# Mutations in a minibinder against a Winoviridae DUF1320 domain-containing protein

Target, a DUF1320 domain-containing protein from Winoviridae: MFLLKKDYFISIDEEDLDVVSFSSDTGTTAEAILLETEQNVIQEIASYLAGRYDTPKIFVNIEEHTAGATYAAGEFLYDAVTDKFYTALEATSASDPLTDEAKFVEGDTRPALIKRHVVNIALYELHSRINPRNIPEFRIQRRDDSIKWLKMVQDPRNNVDADFLPRRDFGEQRGNDISWNSKPKLTHDY

Starting binder: NELHERLMRLARQALKASPVAQLFALAELYIHEDHVRNSDEFTEEEKKEFKKAYEKLMKKVNQ

A model of the two together, with the target as the first chain:
Amino acid sequence: MFLLKKDYFISIDEEDLDVVSFSSDTGTTAEAILLETEQNVIQEIASYLAGRYDTPKIFVNIEEHTAGATYAAGEFLYDAVTDKFYTALEATSASDPLTDEAKFVEGDTRPALIKRHVVNIALYELHSRINPRNIPEFRIQRRDDSIKWLKMVQDPRNNVDADFLPRRDFGEQRGNDISWNSKPKLTHDY
Amino acid sequence: NELHERLMRLARQALKASPVAQLFALAELYIHEDHVRNSDEFTEEEKKEFKKAYEKLMKKVNQ
């Protein structure tokens, strides 16, 4: 998952979120509906961003920390006890405390504006799946604003850049395919 | 009855929710109204509880 349930609460009360996530299908849960909706929205947002930005680095997966958990290098986790996010710097063991700065760096690496766009579009989709004729106008407006922003940054001709996002041109070395692009500085030419 | 439990939970949650979410919940309860009323998979107690919850939410929506 990319969002915690509480990441929605700035935009919707928990009671409302539970109602719009409802399913009478006994084979699913409100949590499953919310997660599926989020994943579909992330795929949509990623389709706008993938031409210019490193979408796998943007849409990190949160591991919920439990006692005795172990992590691989680069795993992103949330500790509900401290209400903090951490990234494992290397492989960890069950005995490594989250306070070990050699093993973990604290911080939420998810871009706040991206979280807002996922929330805006996901809430629109949740309302739409139940009653598309009665979606509150502000849910429509927030979704439309998010889509407008995504379209603006998608096309480099708009001269709008999300400089807080990782670029598609990775910090790693590129291969030697010079014939196609002549190179790593194409981020401003497309 | 798991469906009944889910519908009662929805109705209780909706009473605490915004008017918009109450309308969504009411629409969902309405979809199931005929099934609850006419099906033998619900006990008479469950049918009464559903009707009461539906009417309570309808009254809340209309104030």

All structures and binding effects described here came from computation rather than measurement.

## Phenylalanine 24 to methionine

Put simply, changing phenylalanine 24 to methionine made the binder stick more tightly in the prediction. From the second helix, Phe24 had rested against the target's Val20, His127, Ile130 and Asn131, whereas methionine kept only His127 and Asn131. The contacts alone did not explain the gain, although a flexible chain may have fitted more easily than a rigid ring. This mutant became the template for further mutations.

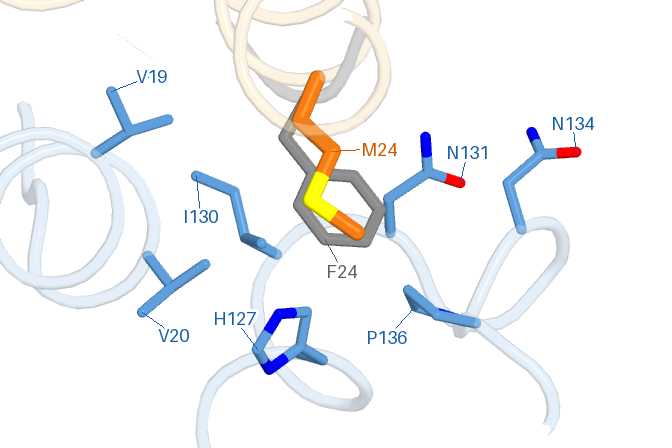
Phenylalanine 24 (gray, old side chain) to methionine (orange, new side chain), with target residues in blue, including Val20, His127, Ile130 and Asn131. Throughout, dashed lines are the polar contacts of just the one model drawn; the text counts only contacts that most of the models share.

## Glutamine 13 to tyrosine and lysine 16 to tyrosine

Changing both glutamine 13 and lysine 16 to tyrosine gave far weaker predicted binding than the template. In the first helix, Gln13 had hydrogen-bonded to the target's Asp18, and Lys16 had lain against its Glu15. The mutant could not be placed reliably. Bulky rings may have suited this acidic patch poorly, but neither mutation could be blamed individually.

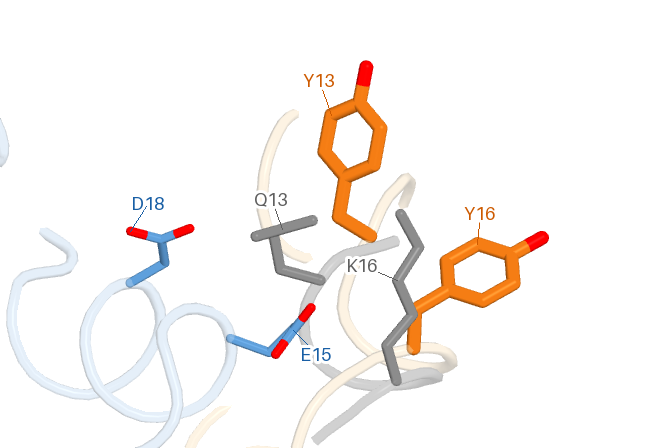
Glutamine 13 and lysine 16 to tyrosine, overlaid on the template's pose near target Glu15 and Asp18.

## Alanine 14 to tyrosine

The modelled interaction suffered badly when alanine 14 was changed to tyrosine. Ala14, in the first helix, had only grazed the target's Val19, and the mutant had no dependable binding position. Light contact evidently need not imply room for a large ring.

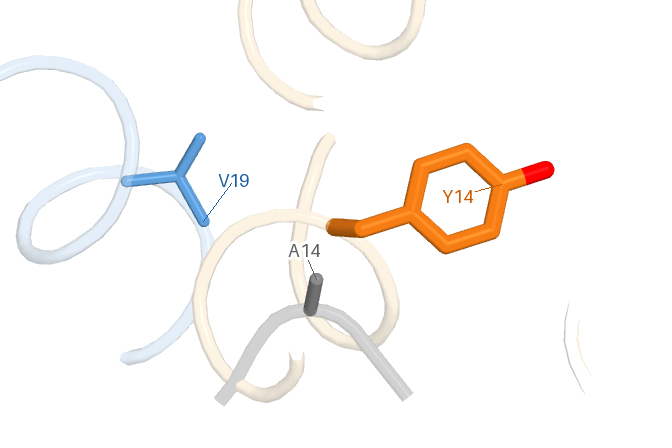
Alanine 14 to tyrosine, overlaid on the template's pose near target Val19.

## Glutamate 2 to glutamine

With glutamate 2 changed to glutamine, the binder was predicted to hold the target less firmly. Glu2 had leaned on the target's Thr26 from the start of the first helix, and the mutant's placement was uncertain. That contact did not explain why losing the charge should matter. Glutamate was retained.

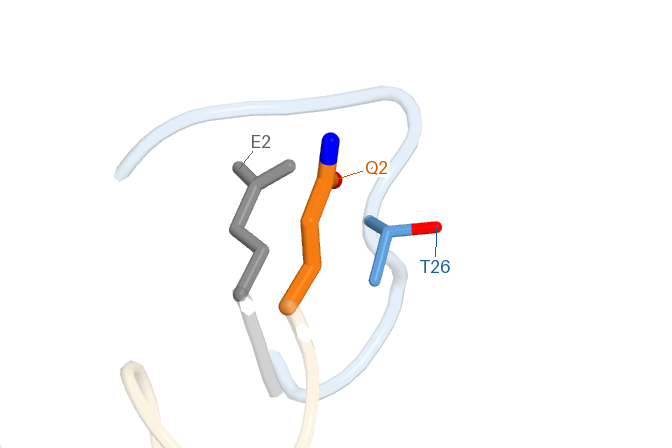
Glutamate 2 to glutamine beside target Thr26.

## Glutamine 13 to methionine

Changing glutamine 13 to methionine was predicted to make the binder stick more tightly. Methionine still lay against the target's Asp18 but could not reproduce glutamine's hydrogen bond, and the binder's Lys16 lost contact with target Glu15. Both interactions thus appeared dispensable, although the contacts revealed no source for the gain. Met13 joined the template.

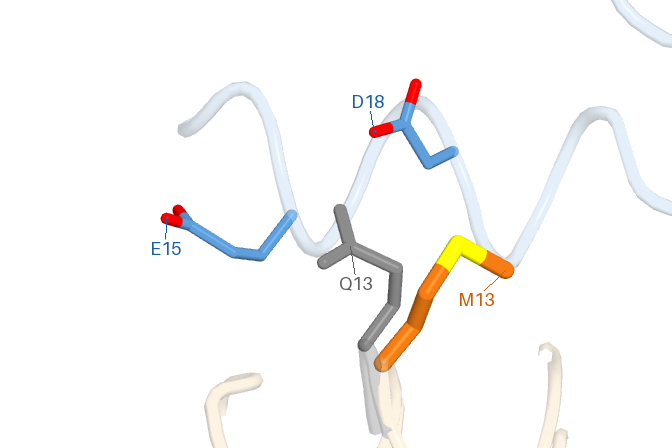
Glutamine 13 to methionine near target Glu15 and Asp18.

## Glutamate 28 to aspartate

When glutamate 28 to aspartate was evaluated, predicted binding was far weaker than the template's. Glu28 had reached from the second helix to the target's Phe22, but no reliable complex emerged with aspartate. Being one methylene shorter, it may have offered the ring less nonpolar surface and held its charge less favorably.

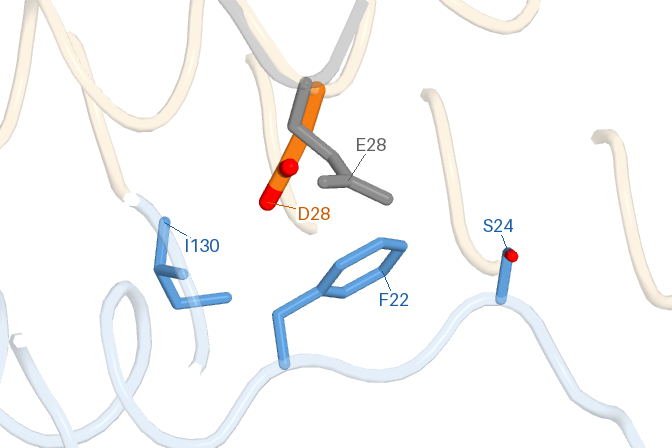
Glutamate 28 to aspartate near target Phe22, Ser24 and Ile130.

## Methionine 24 to leucine

The computed interaction was essentially unaffected by changing methionine 24 to leucine. Leucine kept the contact with the target's Asn131 and gave up that with His127, suggesting that either aliphatic side chain could serve here. Methionine stayed in the template.

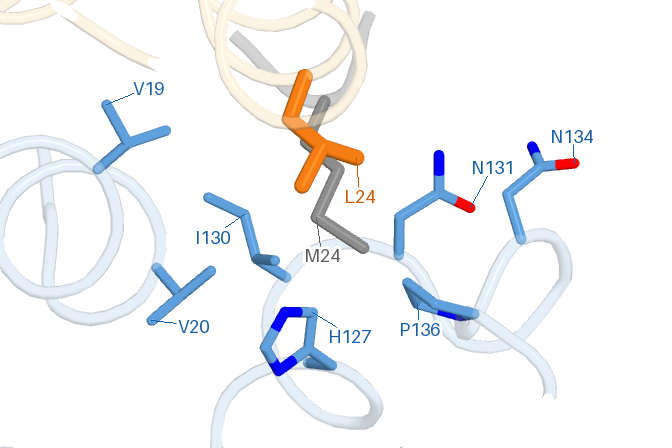
Methionine 24 to leucine among target residues including Val20, His127, Ile130 and Asn131.

## Glutamate 28 to glutamine

With glutamate 28 changed to glutamine, the binder held the target more firmly in the model. Glutamine preserved the contact with the target's Phe22 and added one with Ile130. Taken with the aspartate mutant, this suggested that these hydrophobic neighbors favored glutamate's length without its charge. Gln28 was carried forward.

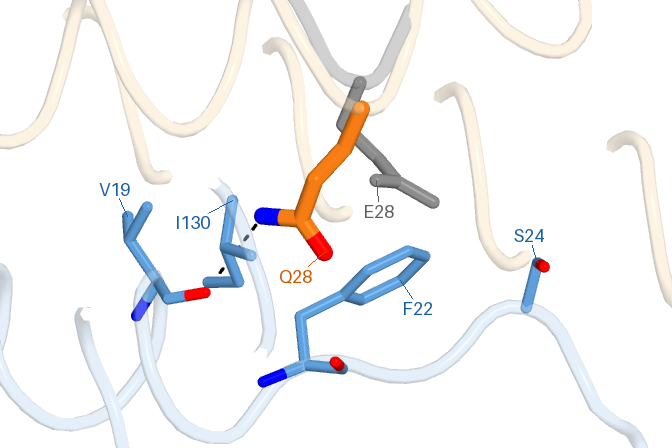
Glutamate 28 to glutamine near target Val19, Phe22, Ser24 and Ile130.

## Histidine 32 to lysine

Put simply, histidine 32 to lysine made for a tighter predicted complex. His32, in the second helix, had pressed against and hydrogen-bonded to the target's Ser24, which lysine merely brushed. The binder's Met24 also lost target Asn131, and its Gln28 lost target Phe22. These losses could not explain the improvement, though a positive charge may have complemented the target's acidic surface. Lys32 entered the template.

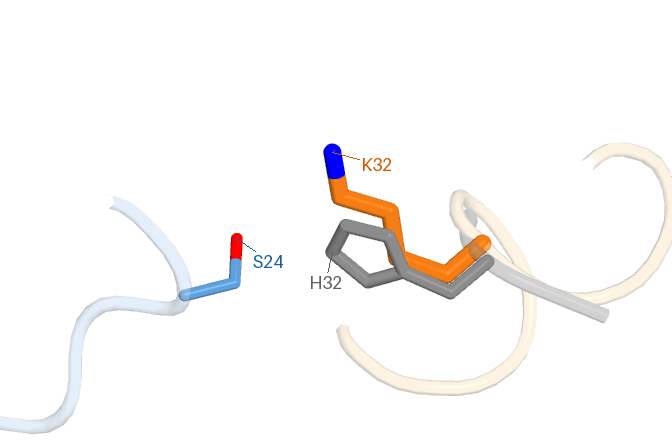
Histidine 32 to lysine beside target Ser24.

## Leucine 10 to serine

Evaluation of leucine 10 to serine predicted much weaker binding than for the template. Leu10 had extended from the first helix onto the target's Val19 and Phe22, and the mutant found no convincing position. Small, polar serine probably could not cover this hydrophobic pair.

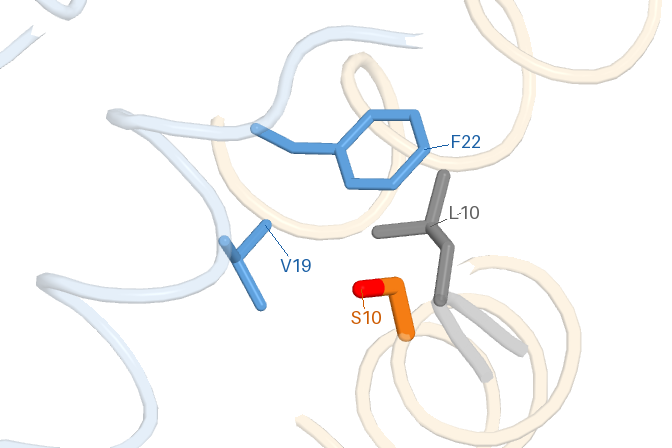
Leucine 10 to serine beside target Val19 and Phe22.

## Methionine 24 to leucine and lysine 32 to leucine

The predicted interaction suffered severely when methionine 24 and lysine 32 were both changed to leucine. Met24 had contacted the target's His127 and Ile130, while Lys32 had skimmed its Ser24. The mutant's placement was unreliable. The earlier tolerance of Leu24 cast suspicion on Leu32, but the template had since changed, so the cause remained open.

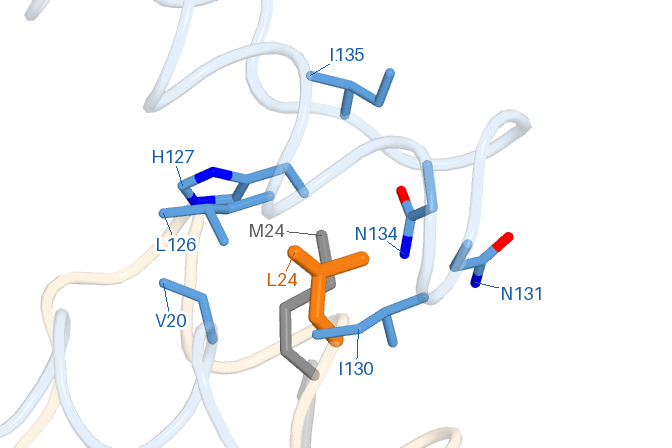
Methionine 24 to leucine in the double mutant, overlaid on the template's pose near target His127, Ile130 and Asn131.

## Leucine 10 to tryptophan

With leucine 10 changed to tryptophan, the binder was expected to hold the target far less firmly. Tryptophan kept the target's Val19 and Phe22, reached its Ile130 and hydrogen-bonded to the Val19 backbone. The binder's Met13, Ala17 and Met24 also gained contacts. However, its Gln28 lost a hydrogen bond to that same backbone, and its Arg6 lost contact with target Ser24. The large ring may have disturbed the surrounding fit, so leucine was kept.

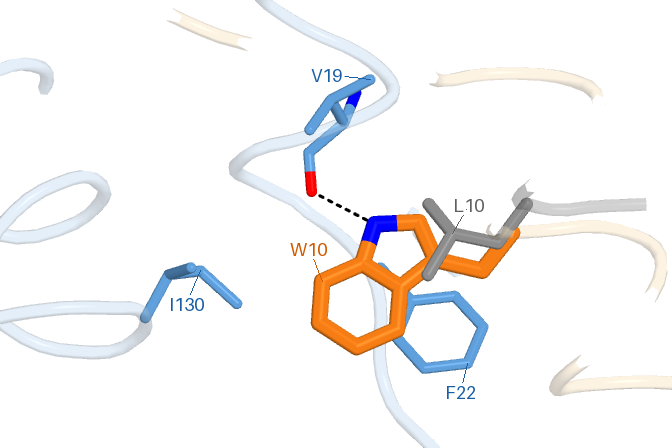
Leucine 10 to tryptophan near target Val19, Phe22 and Ile130.

## Leucine 10 to aspartate and alanine 21 to isoleucine

Changing leucine 10 to aspartate and alanine 21 to isoleucine made the binder stick far less tightly in the prediction. Leu10 had covered the target's Val19 and Phe22, and Ala21, in the second helix, had nestled against its Asp16 and Val19. No trustworthy arrangement emerged. A charge on the hydrophobic patch, crowding by isoleucine, or both could have been responsible.

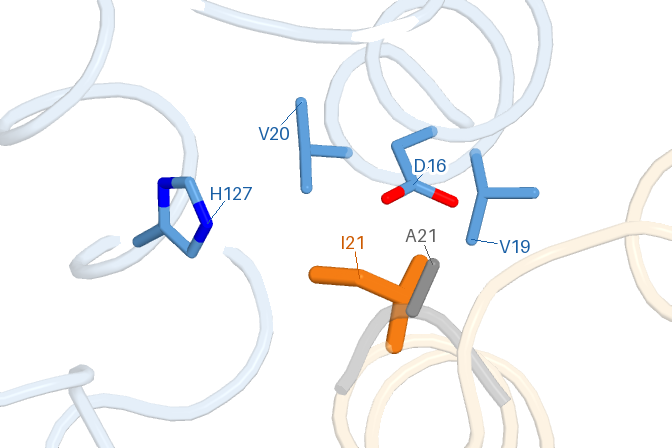
Alanine 21 to isoleucine in the double mutant, near target Asp16, Val19, Val20 and His127.

## Alanine 17 to tyrosine

When alanine 17 to tyrosine was evaluated, computed binding fell far below the template's. Ala17 had sat against the target's Glu15, in the loop joining the binder's first two helices. The mutant could not be positioned with confidence, perhaps because this turn had too little space for a ring.

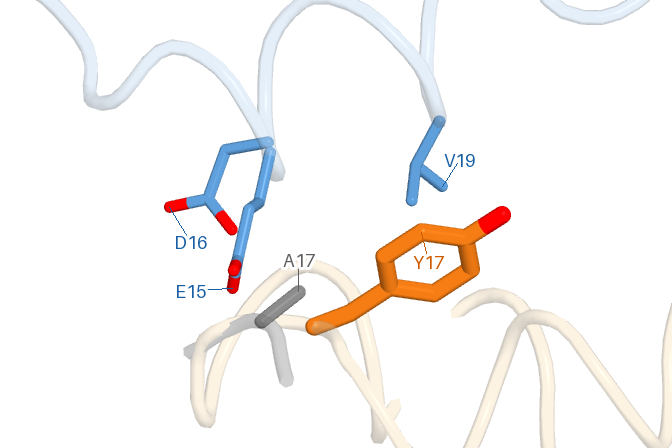
Alanine 17 to tyrosine near target Glu15, Asp16 and Val19.

## Leucine 3 to tryptophan

The modelled interaction suffered greatly on changing leucine 3 to tryptophan. Leu3, early in the first helix, had rested on the target's Ser24, whereas tryptophan lay against Thr26 instead. The bulky ring may have fitted poorly against this polar loop, and leucine was retained.

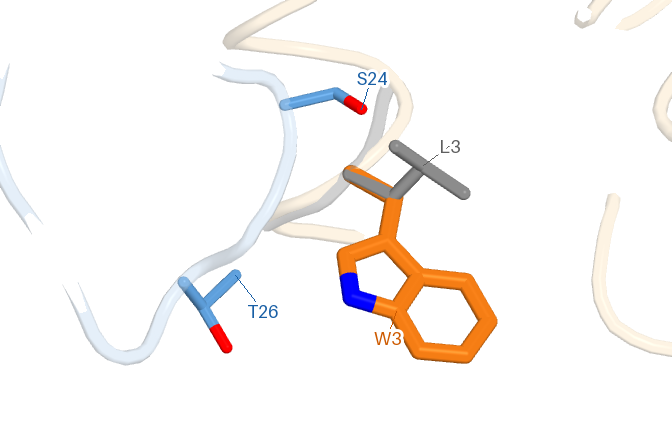
Leucine 3 to tryptophan near target Ser24 and Thr26.

## Leucine 3 to valine and alanine 27 to histidine

With leucine 3 changed to valine and alanine 27 to histidine, the binder was predicted to hold the target more firmly. Valine only grazed the target's Ser24 and Thr26, while the binder's Leu7 gained target Phe22 and Ser24 and its Arg6 lost target Thr26. In the second helix, histidine settled against the target's Ile130 and Asn131, which alanine had scarcely reached. This mutant alone could not apportion the credit, and both mutations entered the template.

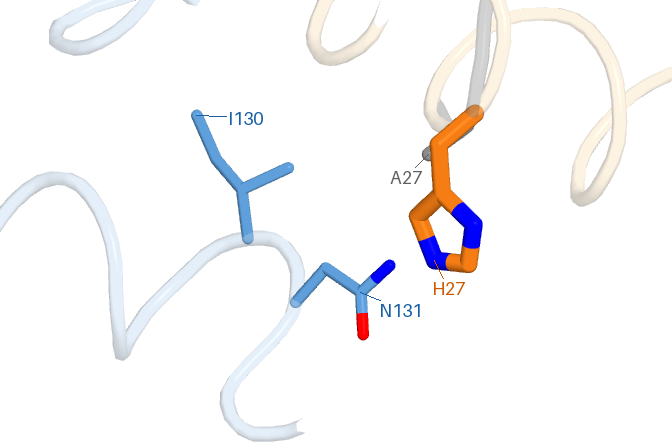
Alanine 27 to histidine in the double mutant, beside target Ile130 and Asn131.

## Valine 3 to leucine

Put simply, changing valine 3 to leucine left predicted binding about as tight as before. Leucine regained the target's Ser24, which the binder's Arg6 and Leu7 lost. Arg6 recovered target Thr26, and the binder's His27 hydrogen-bonded to the backbone of target Ile130. This reversion pointed to His27 as the main source of the preceding gain, probably by filling space that alanine had left empty. Valine remained in the template.

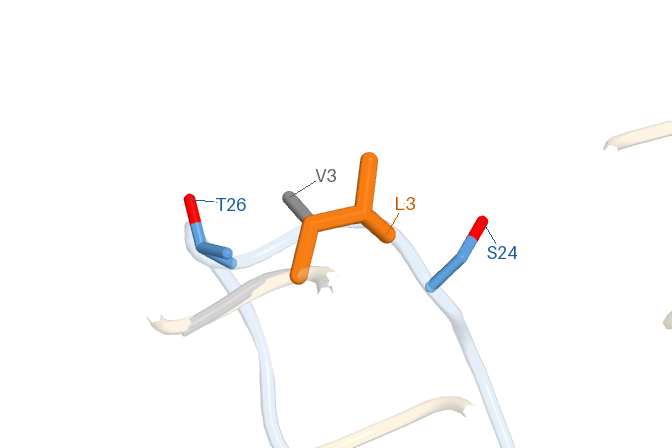
Valine 3 to leucine near target Ser24 and Thr26.

## The resulting design and the target's preferences

The best design carried Val3, Met13, Met24, His27, Gln28 and Lys32. It was predicted to bind far better than the starting design, with a confidently modelled interface.

Final binder: NEVHERLMRLARMALKASPVAQLMALHQLYIKEDHVRNSDEFTEEEKKEFKKAYEKLMKKVNQ

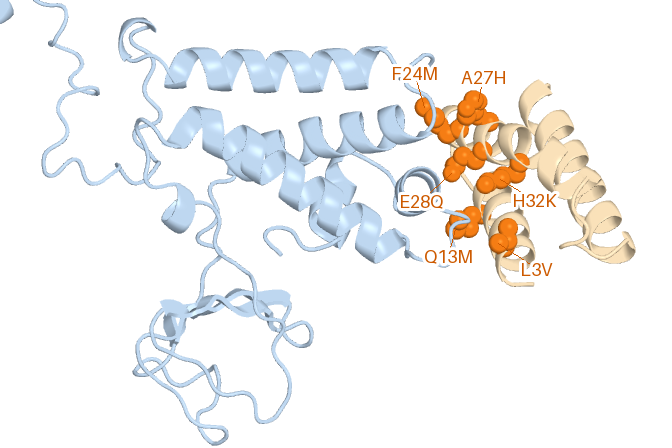
The final complex, with the target in pale blue, the binder in pale orange and side chains differing from the start as orange spheres.

The predictions favored moderately sized hydrophobic side chains over the target's Val19 and Phe22. Leucine at binder position 10 outperformed both serine and tryptophan, and Leu7 added cover on Phe22. Toward the target's His127, Ile130 and Asn131, they favored methionine or leucine at binder position 24, histidine at 27 and a long, neutral glutamine at 28.

Two polar anchors persisted without being mutated: the binder's Arg6 hydrogen-bonded to the backbone of target Ser23, Asp25 and Thr28, and its Ser18 to target Asp16. Elsewhere in the binder, the predictions favored glutamate at 2, valine or leucine at 3, methionine at 13 and lysine at 32.

They disfavored large aromatic rings at binder positions 3, 10, 14 and 17, a small polar residue at 10, and acidic residues at 28, especially aspartate. Additional contacts or hydrogen bonds did not by themselves ensure stronger predicted binding.